# Side-chain swaps in a minibinder against a Prosthecobacter GNAT protein

The target was an acetyltransferase (GNAT) domain-containing protein from Prosthecobacter.

Target sequence: MAEIYRLCIEGADWMPTKAQAAADFHRDSAGERQFVVEIEKEVLGFISVWEPDAFIHLLFVHPRYQGVGVGTLLLEGLIQHVSPPWRLKCVCANRRAREFYQKRGWRWLEQGLSEGDPYDLLEFGCAG

Starting binder: QPPIRFRQPRPGLTRAQLKNVHQKYRERTGLKDITFDQFIRMPTDMKYFGGDMGLFAELVKLQ

Folding the sequences together gives this model.
């Protein structure tokens, strides 16, 4: 999981440089419930959830396995363990992630700012 | 094709552990008016509590 986090953060052109430099997998995911999708012994992607709020804090797919449905498998597996409604914050500059969630029935709730960077608050599994 | 597995390598904190972390966080920060409900939103709304994710992570390690 930590290696996937590092690789994805290093390649994230949508992420502010200060946030990339401050990234620390173990601190950033402290206390979160974590799941993986793997083949044999290789982890393809992971999801890290702050379960008290059903908040998906981290959802990352190894760069070599992006675009082949791993993110979908993570969300499909999660529904058996953490009941919707789920929420997450998706940085507006991360267009690929925004499209991924829109295609899968996530609803826009509001836009916010994190240290000057706009994000969308999205929700899955609730009409209101 | 080998099977795809969905696995949980790490469980979340129990309610008892969360209450203990909440108490310790209040003691260490002096923010004694933070309710448990406000505290459990801290990872998503950290700036509203004047929060310290480094301290939070430290206290979680002690559980």
């Amino acid at each position: 999981m930590a290696e996937i986090y590092r690789l994805c953060i290093e390649g994230a052109d949508w992420m502010p440089t200060k946030a990339q430099a401050a990234a620390d997998f173990h601190r950033d995911s402290a206390g979160e419930r974590q799941f993986v999708v793997e083949i044999e012994k290789e982890v393809l992607g992971f999801i890290s959830v702050w379960e008290p709020d059903a908040f998906i804090h981290l959802l990352f797919v190894h760069p070599r396995y992006q675009g082949v449905g791993v993110g979908t498998l993570l969300l499909e597996g999660l529904i058996q363990h953490v009941s919707p409604p789920w929420r997450l914050k998706c940085v507006c500059a991360n267009r690929r992630a925004r499209e991924f969630y829109q295609k899968r029935g996530w609803r826009w709730l509001e836009q916010g700012l994190s240290e000057g960077d706009p994000y969308d608050l999205l929700e899955f599994g609730c009409a209101g | 094709q080998p099977p795809i597995r969905f696995r949980q390598p790490r469980p979340g904190l129990t309610r008892a552990q969360l209450k203990n972390v909440h108490q310790k966080y209040r003691e260490r920060t002096g923010l004694k008016d933070i309710t448990f409900d406000q505290f459990i939103r801290m990872p998503t709304d950290m700036k509203y509590f004047g929060g310290d994710m480094g301290l939070f992570a430290e206290l979680v390690k002690l559980q």

All structures and binding outcomes here were computational predictions, and none was measured experimentally.

1. Swapping L13I and V60P into the starting binder, the first template, was predicted to be strongly deleterious. Binder L13 had rested against target G31, and binder V60 against target A30. The variant could not be placed reliably, so its contacts were unknown. Proline may have disrupted helix 3, but neither swap was tested alone.

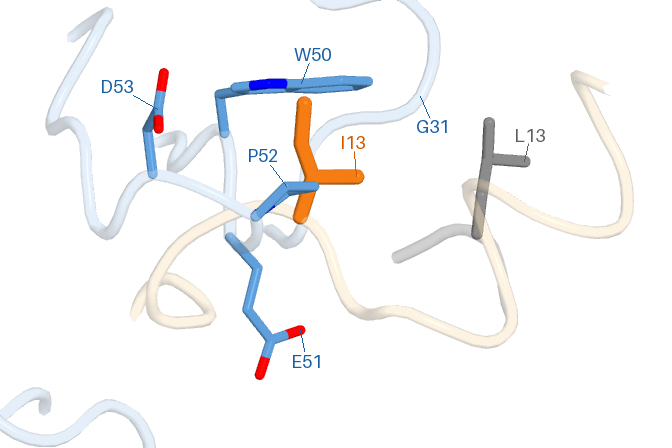
L13I near target G31 and W50, with the variant overlaid on the earlier pose (old side chain gray, new one orange, target residues blue). Only one of the repeated predictions is pictured each time, with dashes for its possible hydrogen bonds; the discussion ignores those that don't recur across predictions.

2. R5K, Q8E and I40L together were predicted to be neutral. On the binder's strand, K5 kept the backbone hydrogen bond to target E38 but lost the salt bridge, while E8 turned a hydrogen bond with target R33 into a salt bridge. Binder L40 met target W50 and P52 as isoleucine had.

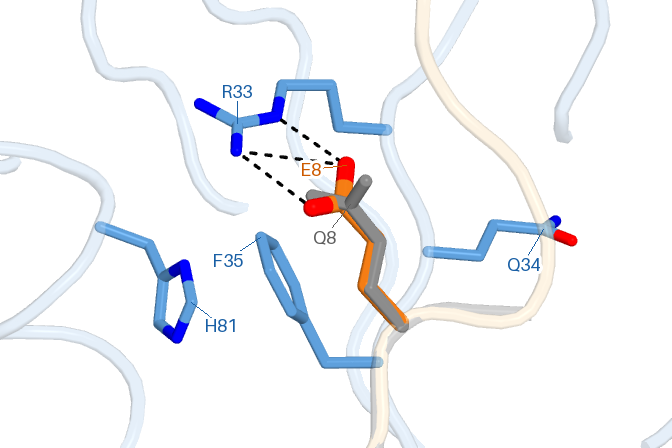
Q8E beside target R33 and F35.

3. P9A ranked higher and became the template. Proline had packed against target M1, Q34, F35 and V36. Alanine still touched M1 and V36 and added a backbone hydrogen bond with Q34. Unlike proline, it has a backbone NH to donate, so better strand pairing probably outweighed the hydrogen bonds that binder R10 lost to the side chains of target S29 and Q34.

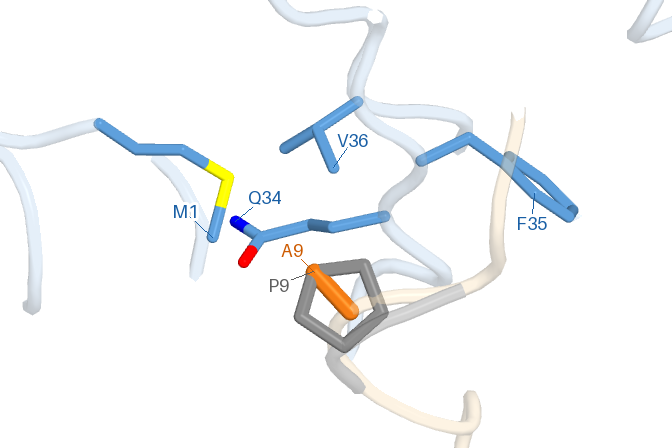
P9A with target M1, Q34, F35 and V36.

4. L18F left the ranking essentially unchanged. In helix 1, the ring kept leucine's contact with target W50 and also reached P52. Binder K47 and Y48 lost some packing, which may have offset that gain.

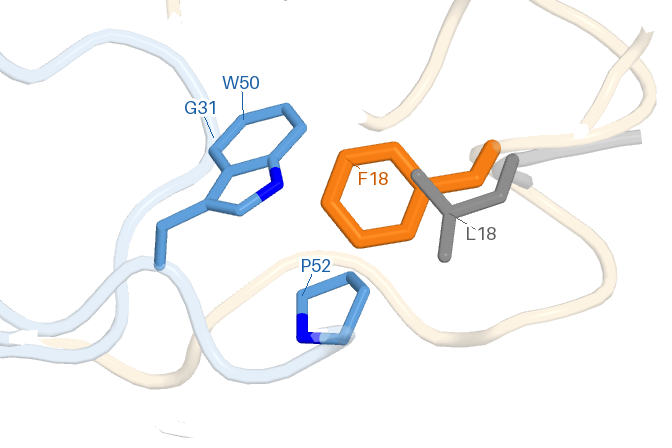
L18F near target W50 and P52.

5. The combination of P3R, Y48R and F49T was expected to have little effect on affinity. Binder position 3 only grazed the target either way. In helix 2, Y48 had touched target W14 and V91, and F49 target A19 and S114, while neither replacement found a stable partner. Those aromatic contacts apparently contributed little.

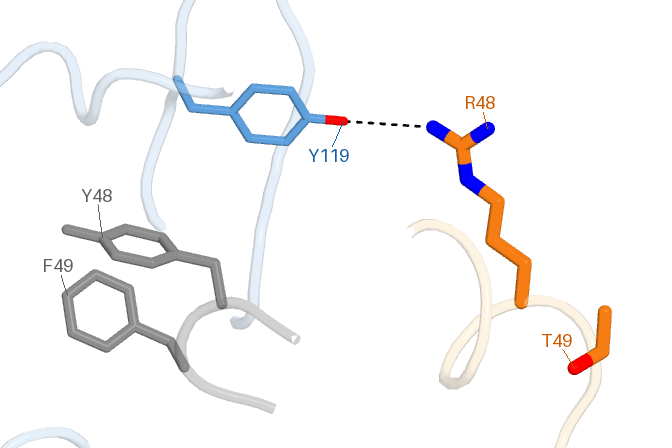
F49T and Y48R near target Y119, with the old binder overlaid on the new pose.

6. With R5T and R10K, the variant ranked level with the template. Binder K10 lost arginine's hydrogen bonds to the backbone of target S29 and E32. Both new residues preserved main-chain pairing, with target E38 and Q34 respectively, suggesting that it mattered more than these side chains.

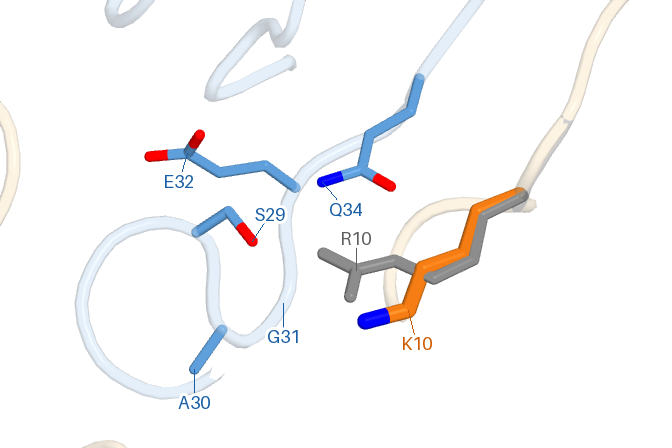
R10K alongside target S29, E32 and Q34.

7. K47Y was predicted to be neutral. The binder's lysine had packed against target E32, W50 and H57, with a salt bridge to E32 and a backbone hydrogen bond to H57. Tyrosine touched target S114 instead. The contacts did not explain why giving up so much cost so little.

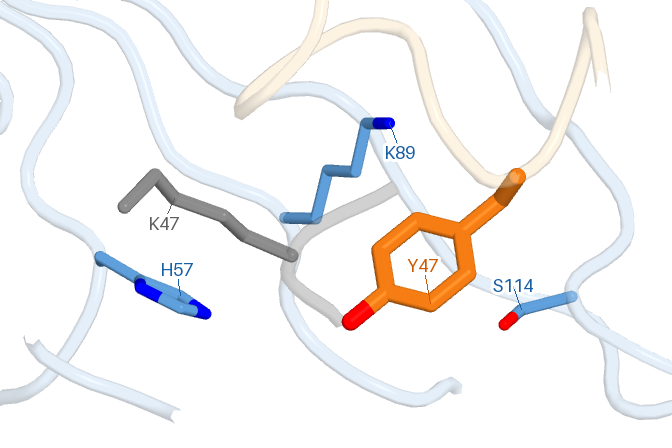
K47Y with target H57, K89 and S114, with the old binder superposed on the new pose.

8. P43V, T44S and G54D were expected to enhance affinity greatly, and all entered the template. Binder V43 stayed against target W50. S44 gave up threonine's contacts with target F55 and K89 but hydrogen-bonded to W50 as well as D53. In helix 3, D54 formed a salt bridge with target R27, which glycine had hardly reached. Binder K47 also gained a hydrogen bond to the backbone of target A30. Removing proline may have let helix 2 settle better, though no swap was isolated.

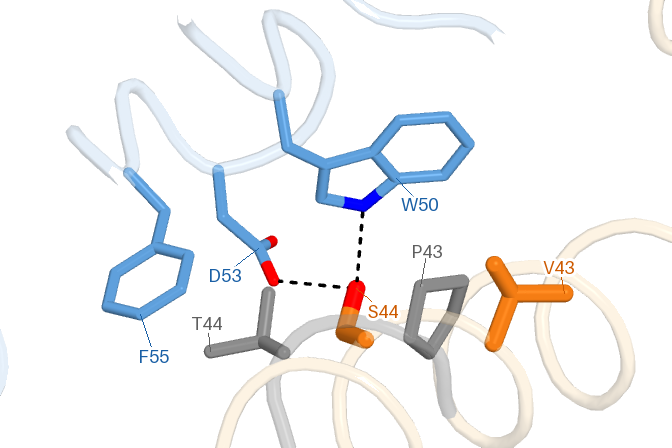
T44S and P43V beside target W50, D53 and F55.

9. A variant carrying I4P, R10K and S44T ranked about the same. Binder P4 retained the loop's packing on target I39 and L73, and K10 again kept its backbone pairing. Binder T44 made serine's hydrogen bonds to target W50 and D53, so either small hydroxyl residue seemed to fit.

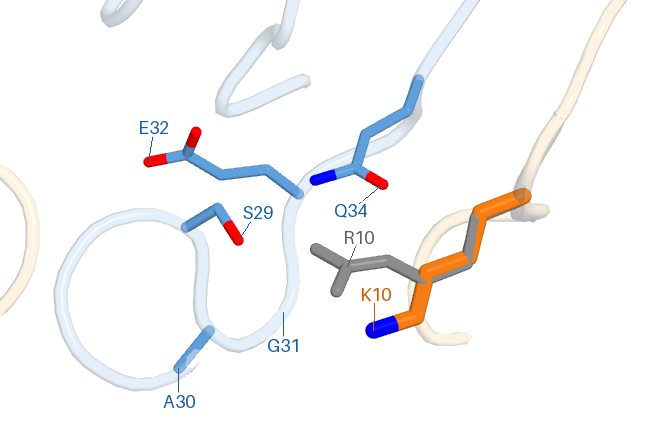
R10K near target S29, E32 and Q34.

10. L18Y made no appreciable difference to predicted affinity. Tyrosine lay against target W50 as leucine had, and its hydroxyl added no hydrogen bond. The salt bridge from binder D54 to target R27 disappeared without an evident penalty.

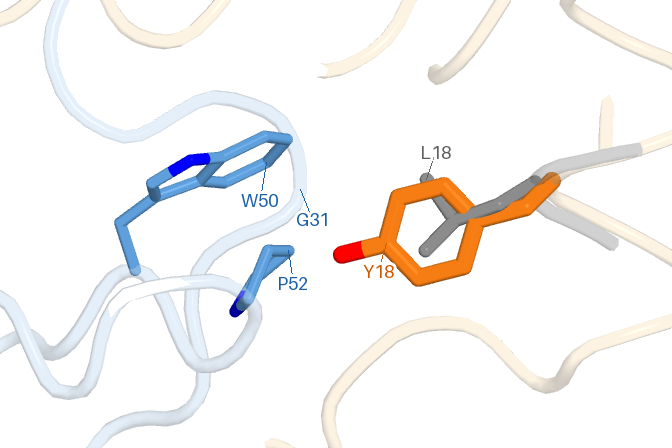
L18Y next to target G31, W50 and P52.

11. Y48R with F49Q was predicted to be beneficial, and the pair was carried forward. Binder R48 lost tyrosine's contacts with target D53, kept those with F55 and K89, and both packed against and hydrogen-bonded to Y119. Binder position 49 exchanged packing on target Y119 for a backbone hydrogen bond to S114. Long polar side chains may suit this mixed aromatic and polar patch. Context seemed to matter, since Y48R had brought no gain alongside P3R and F49T on an earlier template.

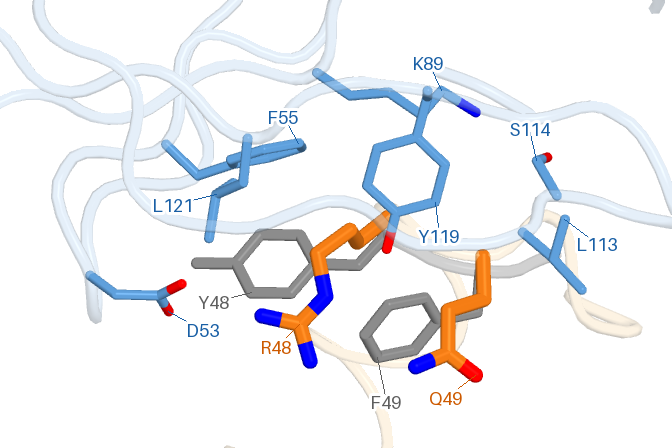
Y48R and F49Q among target F55, K89, S114 and Y119.

12. K47Y, made on this template, ranked far lower. Tyrosine kept lysine's packing partners and added target F55, but the salt bridge to target E32 became a hydrogen bond, and the backbone hydrogen bond moved from target H57 to K89. Binder I40 also lost contact with target P52. In variant 7 the ring had lain elsewhere, so perhaps it was costly only when helix 2 held it in lysine's site.

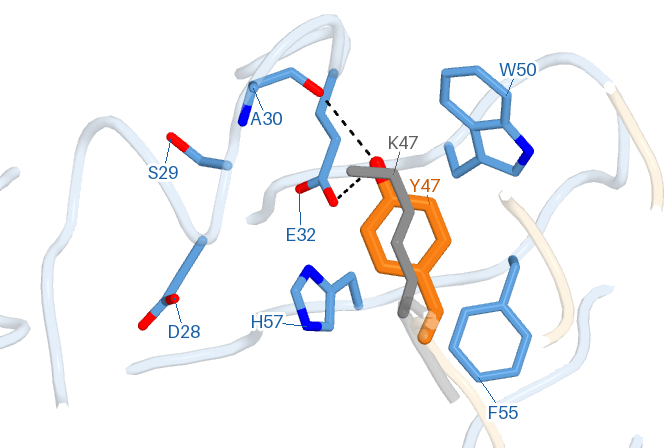
K47Y amid target A30, E32, W50, F55 and H57.

13. The prediction for L18I plus G50D was neutral. Binder I18 stayed on target W50. Where glycine had made little contact, binder D50 gained a salt bridge to target K89 and a hydrogen bond to S114. The cost of stripping water from a carboxylate, or binder S44's lost hydrogen bond to W50, may have cancelled the benefit.

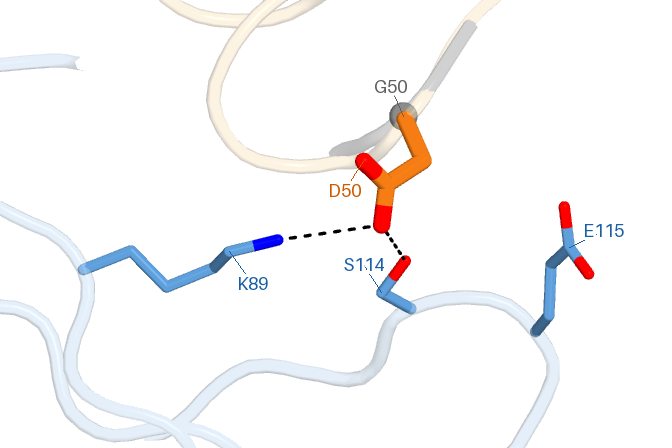
G50D with target K89, S114 and E115.

14. D54E ranked alongside the template. The longer acid preserved the salt bridge to target R27 and added packing against it, suggesting that the flexible arginine could accommodate either length.

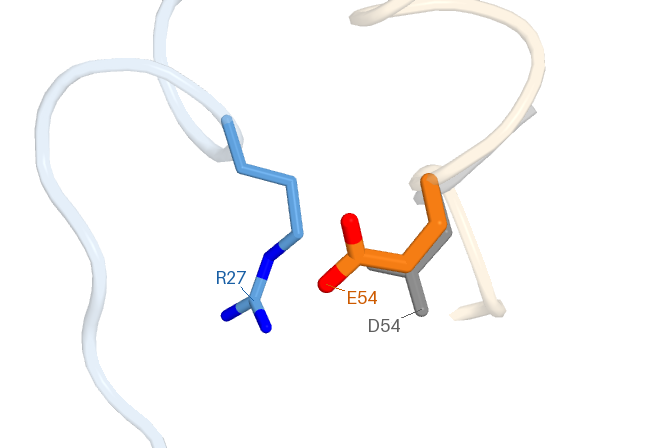
D54E beside target R27.

15. L13F was expected to leave affinity much as it was. This binder loop residue still packed on target G31 and gained a backbone hydrogen bond to it, while binder R10 recovered hydrogen bonds to target S29 and Q34. Why these additions did not help was unclear.

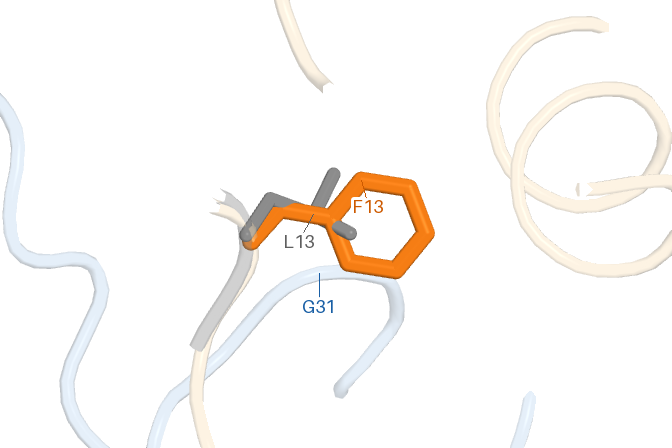
L13F next to target G31.

16. The reversions R48Y and D54G were jointly predicted to be neutral. Binder Y48 traded target Y119 for a hydrogen bond to D53, and binder G54 lost the salt bridge to target R27. Unless their effects cancelled, neither R48 nor D54 was essential, hinting that the accompanying swaps in variants 8 and 11 mattered more.

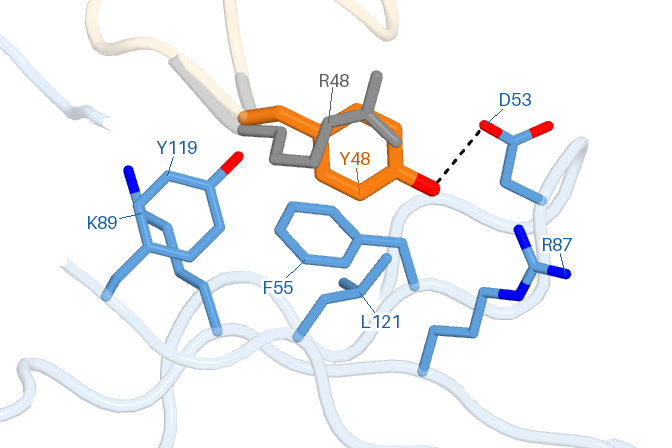
R48Y near target D53, F55, K89 and Y119.

17. R5A with K47R was expected to reduce affinity. Binder A5 kept its backbone pairing with target E38 but lost the salt bridge. Binder R47 retained the salt bridge to target E32 and reached F55, yet lost the backbone hydrogen bond to H57. Position 5 had tolerated lysine and threonine, making the bulkier R47 the likelier cause, although the swaps were not separated.

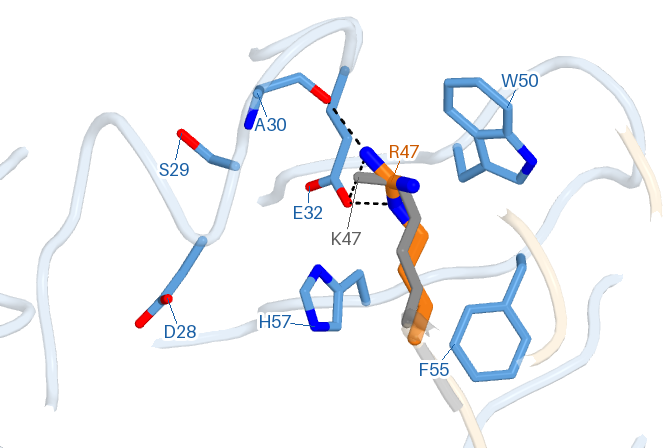
K47R among target A30, E32, W50, F55 and H57.

The best design was variant 11, carrying P9A, P43V, T44S, Y48R, F49Q and G54D. It ranked far higher than the start, and its interface was predicted with confidence.

Final binder: QPPIRFRQARPGLTRAQLKNVHQKYRERTGLKDITFDQFIRMVSDMKRQGGDMDLFAELVKLQ

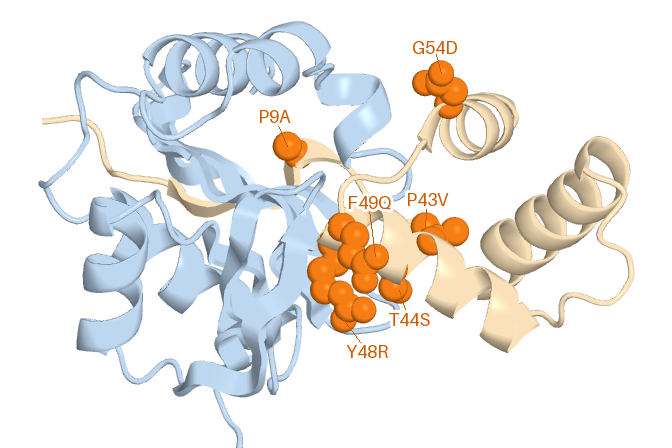
The final complex, with the target pale blue, the binder pale orange and side chains that differ from the start as orange spheres.

The predictions favored a binder strand whose backbone paired with target Q34, V36 and E38, with alanine rather than proline at position 9. Binder F6 packed among target F35, L74, G77 and H81, and binder R7 formed a salt bridge with target E38, though neither was varied. Around target W50, they favored hydrophobic residues at binder positions 18, 40, 43 and 56, a small hydroxyl at 44 facing target D53, and lysine at 47 pairing with target E32. The polar pair R48 and Q49 suited the target's S114 and Y119 patch, although R48 and the acid at 54 appeared dispensable.

The changes to avoid in the final binder were tyrosine at 47 and, less certainly because they came with other swaps, arginine at 47 and proline at 60. Larger aromatics at 13 or 18 and an extra salt bridge from 50 offered no predicted advantage.